Shaping a nanobody against a muconolactone isomerase domain protein

The target is a muconolactone isomerase domain-containing protein from Tannerella, possibly just one domain of it: MTEYYLLECMIPDELPDKQFVESTKALLSFSRLMKCPCRQVQGENYWLVELPADQYAFCEAINAFEAFCPLYQIAHSLQYYPVETCPIRVK

The starting binder is a nanobody of 117 residues: QVQLQESGGGLVQPGGSLRLSCAASGSISDGNLLGWYRQAPGKQREPVAISITEELGRYAEPVKGRFTISRDNAQNKVYLQMNSLKPEDTAVYYCWLWDADDKDDSWGQGTQVTVSS

The predicted pose of the binder on its target:
Amino acid sequence: MTEYYLLECMIPDELPDKQFVESTKALLSFSRLMKCPCRQVQGENYWLVELPADQYAFCEAINAFEAFCPLYQIAHSLQYYPVETCPIRVK
Amino acid sequence: QVQLQESGGGLVQPGGSLRLSCAASGSISDGNLLGWYRQAPGKQREPVAISITEELGRYAEPVKGRFTISRDNAQNKVYLQMNSLKPEDTAVYYCWLWDADDKDDSWGQGTQVTVSS
């Protein structure tokens, strides 16, 4: 069975509006820089970042996002999904 | 370089409504954040309504429930429906676009909204 990892990112609603906009811009820009597609889940209050399948690229991406997210008050969590339950594969 | 052109501003009485429109010179896509900022005299420009996706917007607290942002990707336009207007909504309103690929902000020239008895 193939493991599937997504990085769940949330920008806190309580941030001042200017900071919220800056954090959103930063997340979208950084995900493009890392070539890790970022999309908002319809009807949900978080973003999903698709991580690379290659082991070395995966580790590089995770380390980069762990350093990046705190700079912009982005809460993040690495989530494991079996293919049959993955939010971006099942539905 | 995206060009933005606002329209729909004007003078209105308290409790009235206005609809601001913004035409973009280029295509609007998922790589764009769009929105409206405003600037009252002597204050900093502040976000009013941000279209994060076609289905999701974020609103500044003073305008929640009264203002609605929407966009028409086919026509390259974004709108701000402003209801139940108050004197404190008086400001110059700016259309704003941000492109994730270029990392550039684009601003309209601004349209004056005045809410006065």

The site centres on a helical stretch of the target, from D17 to R32, with acidic D17 at one end, hydrophobic F20, V21 and L28 along the way, and basic K18, K25 and R32 among them. Nearby lie the loop holding D13 and L15 and a region of strand and loop from Q40 to W47. The nanobody meets this surface with its three CDR loops and part of its framework. Numbering runs sequentially along each chain, not by an antibody scheme.

All structures and binding effects here are computed, and however plausible, none has been measured. Each mutant is made from and compared with the working design, the best so far, which is initially the starting nanobody.

We begin with D105R in CDR3, where the binder's aspartate forms a salt bridge with target K25. Scoring D105R suggests much poorer predicted binding, and the mutant has no reliable placement on the target. The likely reason is charge: arginine replaces an attraction to the lysine with a repulsion. We keep D105.

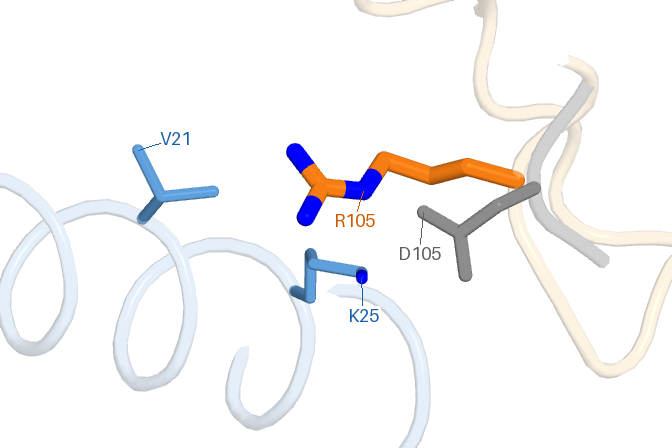
D105R is overlaid on the earlier pose near target V21 and K25, with the old side chain gray, the new one orange and target residues blue. Throughout, dashed lines are the polar contacts of just the one model drawn; only those that persist from model to model count as bonds in the text.

The next mutant combines T53E, E55M, L56F and R58L in CDR2. Binder T53 grazes target Q40, E55 hydrogen-bonds to and rests against Q42, and L56 lies against Q40. Binder R58 hydrogen-bonds to the backbone of target D13 and L15, pairs with D17 and leans on F20. Together the mutations probably impair binding severely, by prediction, and the pose is uncertain. Leucine cannot supply arginine's charge or hydrogen bonds, but the cost cannot be divided among four changes. The set is dropped.

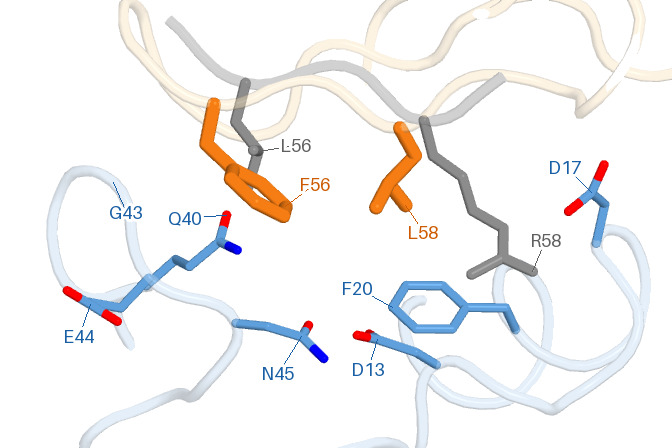
R58L and L56F are shown with target D13, D17, F20, Q40 and G43 to N45.

E55P with R58A alters the binder residues that hold target Q42 and the D13 to F20 patch. The binder bearing this pair is predicted to stick far worse than the working design, with no dependable pose. Neither new side chain can hydrogen-bond, and proline also constrains the backbone, so either mutation could be responsible. Neither is kept.

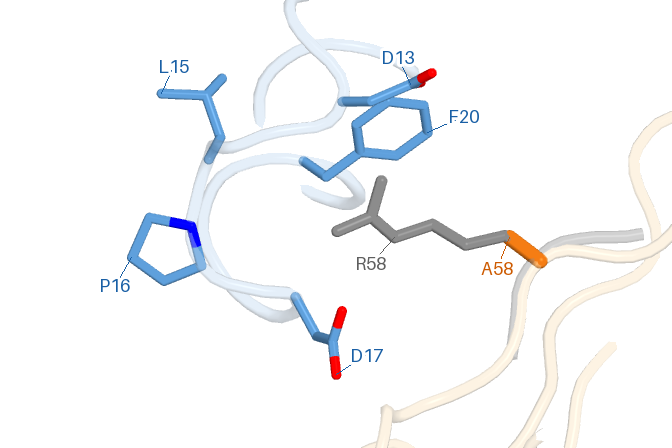
R58A is overlaid on the earlier pose beside target D13, L15, P16, D17 and F20.

In CDR1, L33Y replaces a leucine nestled against T24 and L28 of the target helix. The calculation suggests much poorer binding, and it cannot place the binder with confidence. A rigid aromatic ring may be too bulky for the space that leucine fills. L33 stays.

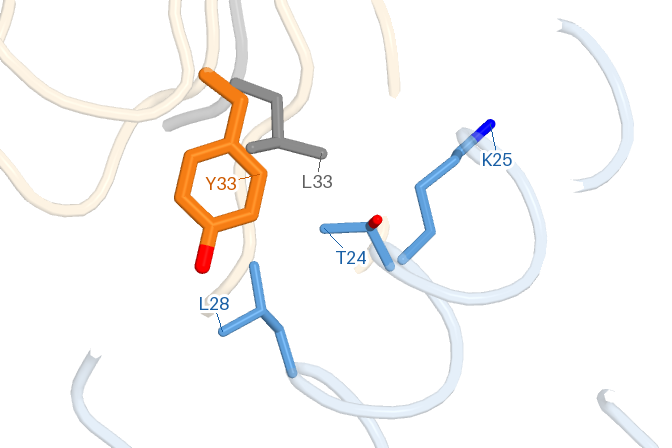
L33Y is overlaid on the earlier pose next to target T24, K25 and L28.

Now L33Y is joined by E55S, L56Q and W98Y. The old binder residues touch, respectively, target T24 and L28, Q42, Q40, and K25 and L28. This set is expected to impair binding, again without a trustworthy pose. The drop is smaller than for L33Y alone, though there are no dependable contacts to explain why. The working design is unchanged.

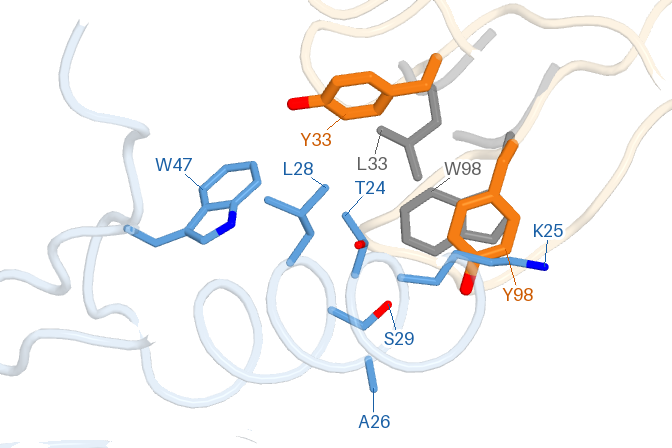
W98Y and L33Y are overlaid on the earlier pose near target T24, K25, L28, S29 and W47.

Consider L56M in CDR2 with D102T in CDR3. Binder L56 rests on target Q40, while D102 has no lasting contact. The binder bearing both is predicted to stick better than the working design. M56 keeps Q40 and also reaches target E44, binder I52 now touches Q40 too, and T102 remains out of steady contact. Methionine's longer, flexible chain plausibly follows this surface better, although D102T could contribute indirectly. Both mutations enter the working design.

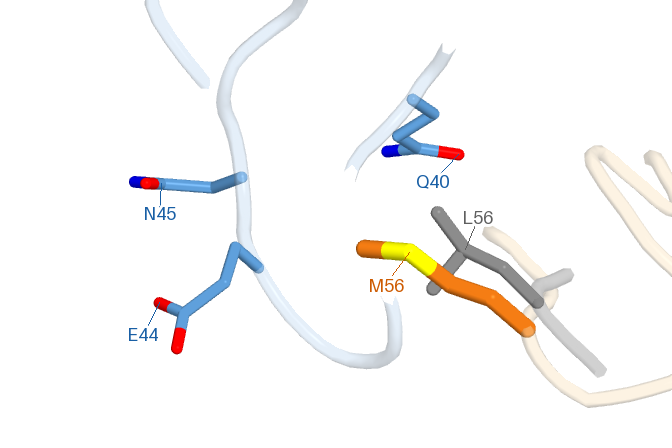
L56M is shown with target Q40, E44 and N45.

T53R and R58S come next. Binder T53 still only brushes target Q40, and R58 now forms salt bridges with both D13 and D17 alongside its other contacts. Scoring the pair suggests a large loss of predicted binding, and no clear pose emerges. An arginine at 53 apparently does not make up for the one removed at 58, and it may itself crowd the interface. We discard both.

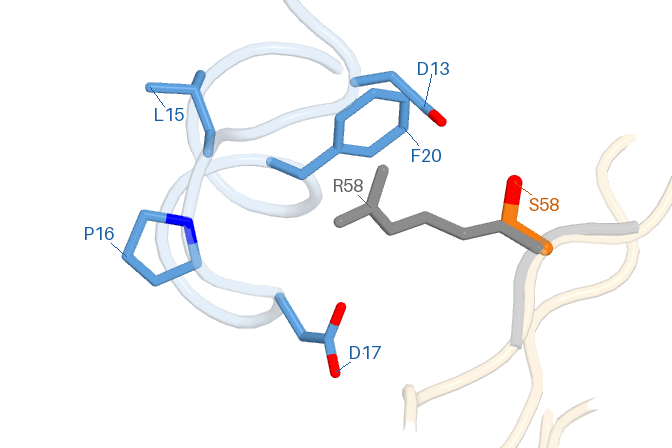
R58S is overlaid on the earlier pose beside target D13, L15, P16, D17 and F20.

R58Y changes that binder arginine alone, with its contacts to target D13, L15, D17 and F20. In the model it greatly impairs binding and leaves the placement unresolved. Here we can attribute the effect to one position. Tyrosine could in principle lie against F20, but it has neither the positive charge for the aspartates nor several donors for the backbone. Bulk alone seems insufficient, and R58 stays.

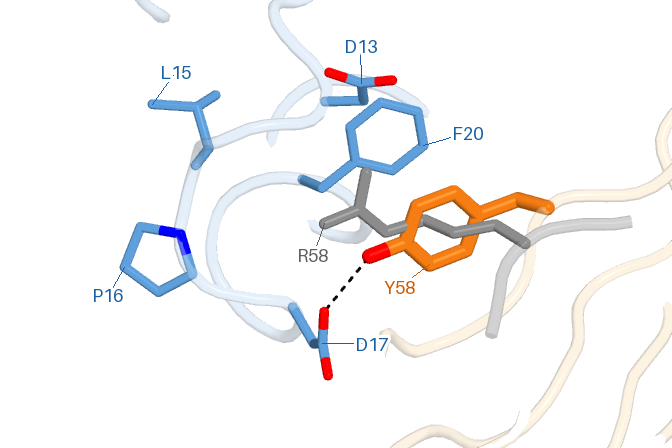
R58Y is shown with target D13, L15, P16, D17 and F20.

Another mutant carries G31K, R58N, A100S and D105Q. Binder G31 skims target R32, R58 holds the acidic patch, A100 sits against R32, and D105 pairs with K25. This binder is expected to stick far worse than the working design, and its pose is unreliable. Two charged partners become neutral and a lysine arrives near a target arginine. Any of these could hurt, and none of the four mutations is retained.

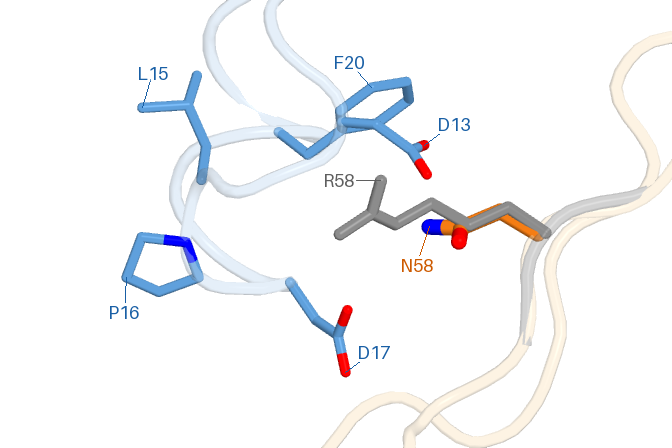
R58N is overlaid on the earlier pose beside target D13, L15, P16, D17 and F20.

T53S removes a methyl group from the CDR2 residue that grazes target Q40. The calculation suggests better binding. S53 now hydrogen-bonds to Q40, while binder I52 gains contact with target F20 and binder A100 with L28. Losing the branch probably lets the hydroxyl turn toward the glutamine and the loop settle closer. T53S joins the working design.

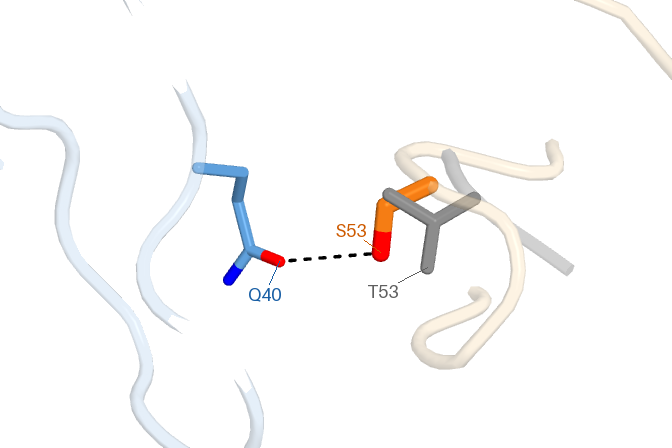
T53S is shown with target Q40.

G31S adds a small polar side chain in CDR1, where glycine hardly meets target R32. It is predicted to make little or no difference to binding. Serine's contact with R32 is just as marginal, so the position seems to tolerate it without benefit. The working design stays as it is.

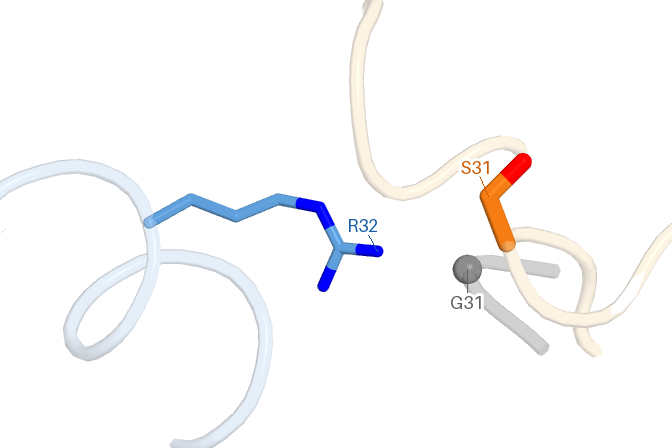
G31S is shown with target R32.

We next take G31S together with S29T and N32H in CDR1 and G57A in CDR2. Of the old binder residues, only G31 has even a faint contact, with target R32, and the rest have no steady partner. The binder bearing all four is predicted to stick better than the working design. The new side chains add no contacts, but binder R45 recovers a backbone hydrogen bond to target K18 that the starting design had. A change in loop shape is conceivable, though the contacts do not really explain the gain. All four are carried forward, with no single one credited.

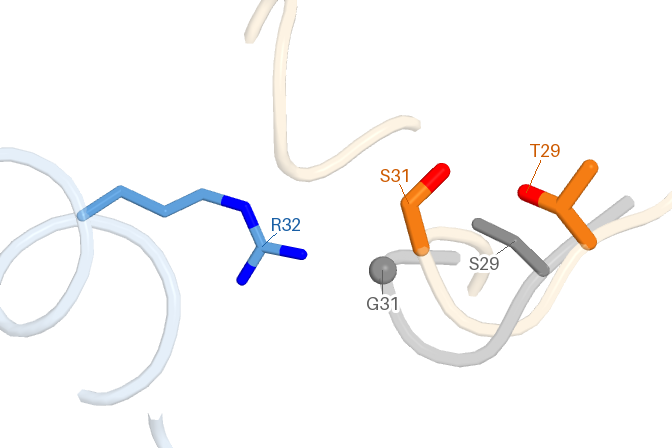
G31S and S29T are shown with target R32.

L33F puts phenylalanine in place of the binder leucine lying on target T24 and L28. Scoring it suggests far poorer predicted binding, with no convincing pose. Phenylalanine lacks tyrosine's hydroxyl yet is also rejected, which points to the size or shape of the ring as the problem. We keep leucine.

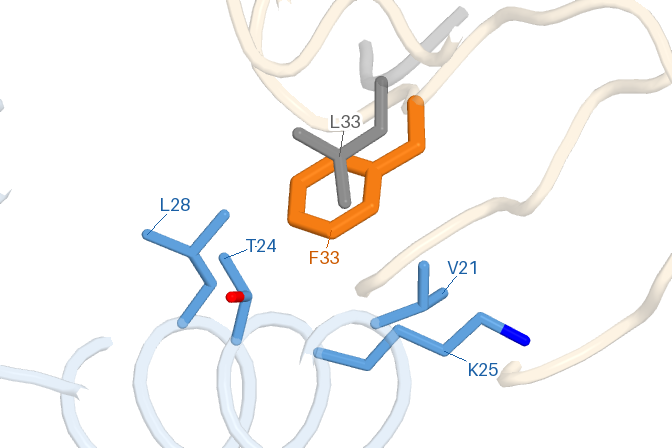
L33F is shown with target V21, T24, K25 and L28.

A100Q lengthens the CDR3 alanine that sits against target R32. It is expected to impair binding greatly. Q100 touches target L28 and S29 and hydrogen-bonds to S29 and R32, but the whole binder shifts. Binder D30 gains a salt bridge to target R32, and L33 meets K25. However, binder R45 and P47 lose target K18, I52 loses F20, and binder E46 comes close to the like-charged target D17. The local gains seem to cost the fit elsewhere, so A100 stays.

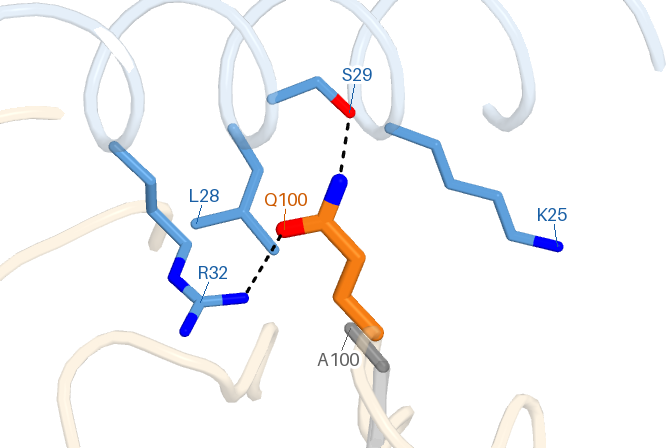
A100Q is shown with target K25, L28, S29 and R32, with the old binder overlaid on the new pose.

A100G instead removes the methyl group that meets target R32. The binder bearing it is predicted to stick far worse than the working design. Glycine scarcely reaches R32, so a small but useful contact is probably lost, and the loop may become floppier. Alanine is retained.

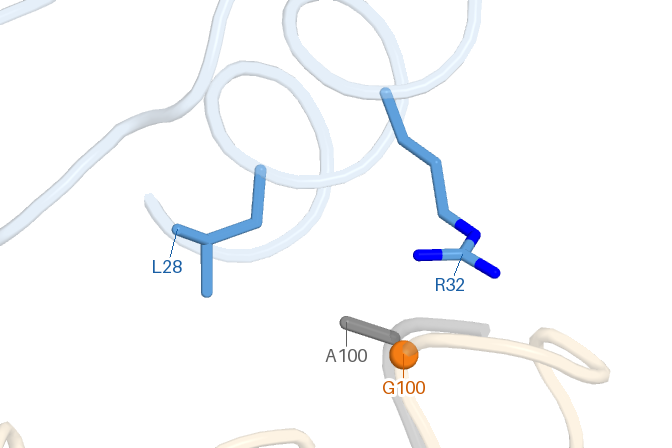
A100G is shown with target L28 and R32.

A100D places a negative charge at the same binder position, against target R32. The calculation suggests much poorer binding. D100 does form a salt bridge with R32, touches target L28 and S29, and hydrogen-bonds to S29. Yet the pose moves much as with glutamine. Binder L33 gains target K25 and P47 gains F20, but the R45 and P47 contacts with K18 and the I52 contact with F20 disappear, and binder E46 approaches target D17. Position 100 appears to need alanine's size more than a complementary charge, and the mutation is dropped.

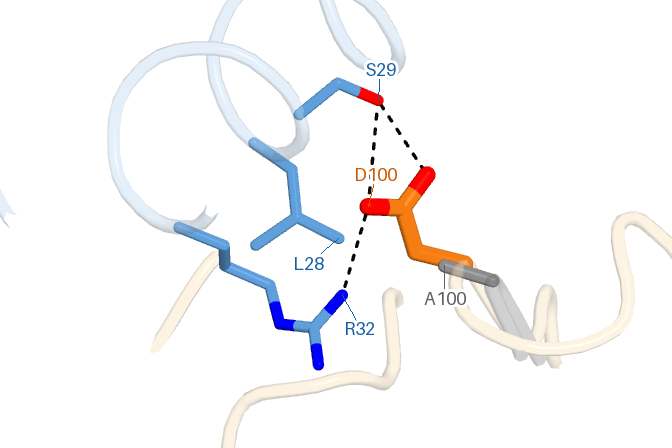
A100D is shown with target L28, S29 and R32, with the old binder overlaid on the new pose.

The best design overall carries S29T, G31S, N32H, T53S, L56M, G57A and D102T. It is predicted to bind far better than the start, although its modelled interface is only moderately certain. Its sequence is: QVQLQESGGGLVQPGGSLRLSCAASGSITDSHLLGWYRQAPGKQREPVAISISEEMARYAEPVKGRFTISRDNAQNKVYLQMNSLKPEDTAVYYCWLWDADTKDDSWGQGTQVTVSS

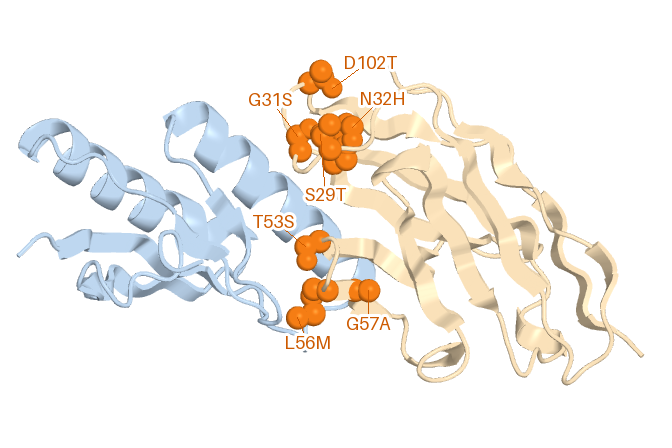
The final complex has the target in pale blue and the binder in pale orange, with side chains that differ from the start as orange spheres.

For this target, the predictions favor complementary charges around a closely fitted hydrophobic middle. Binder R58 serves target D17 and the backbone of D13 and L15, and every mutant lacking it fares far worse. Acidic binder D105 and D101 meet target K25 and R32. Between these charges, binder L33, I50, W96 and W98 cover the target helix, I52 touches F20 and W47, and framework Q44, R45 and P47 hold K18. Of these, only position 33 is tested alone, and it prefers leucine to an aromatic ring.

Along target Q40 to E44, the predictions favor a small hydroxyl at binder 53 and, less certainly, a flexible methionine at 56, with E55 still bonded to Q42. Binder position 100 does best with alanine. Avoid removing R58, reversing the charge at 105, putting a ring at 33, and either shrinking or enlarging residue 100, even when a larger side chain offers a new hydrogen bond or salt bridge.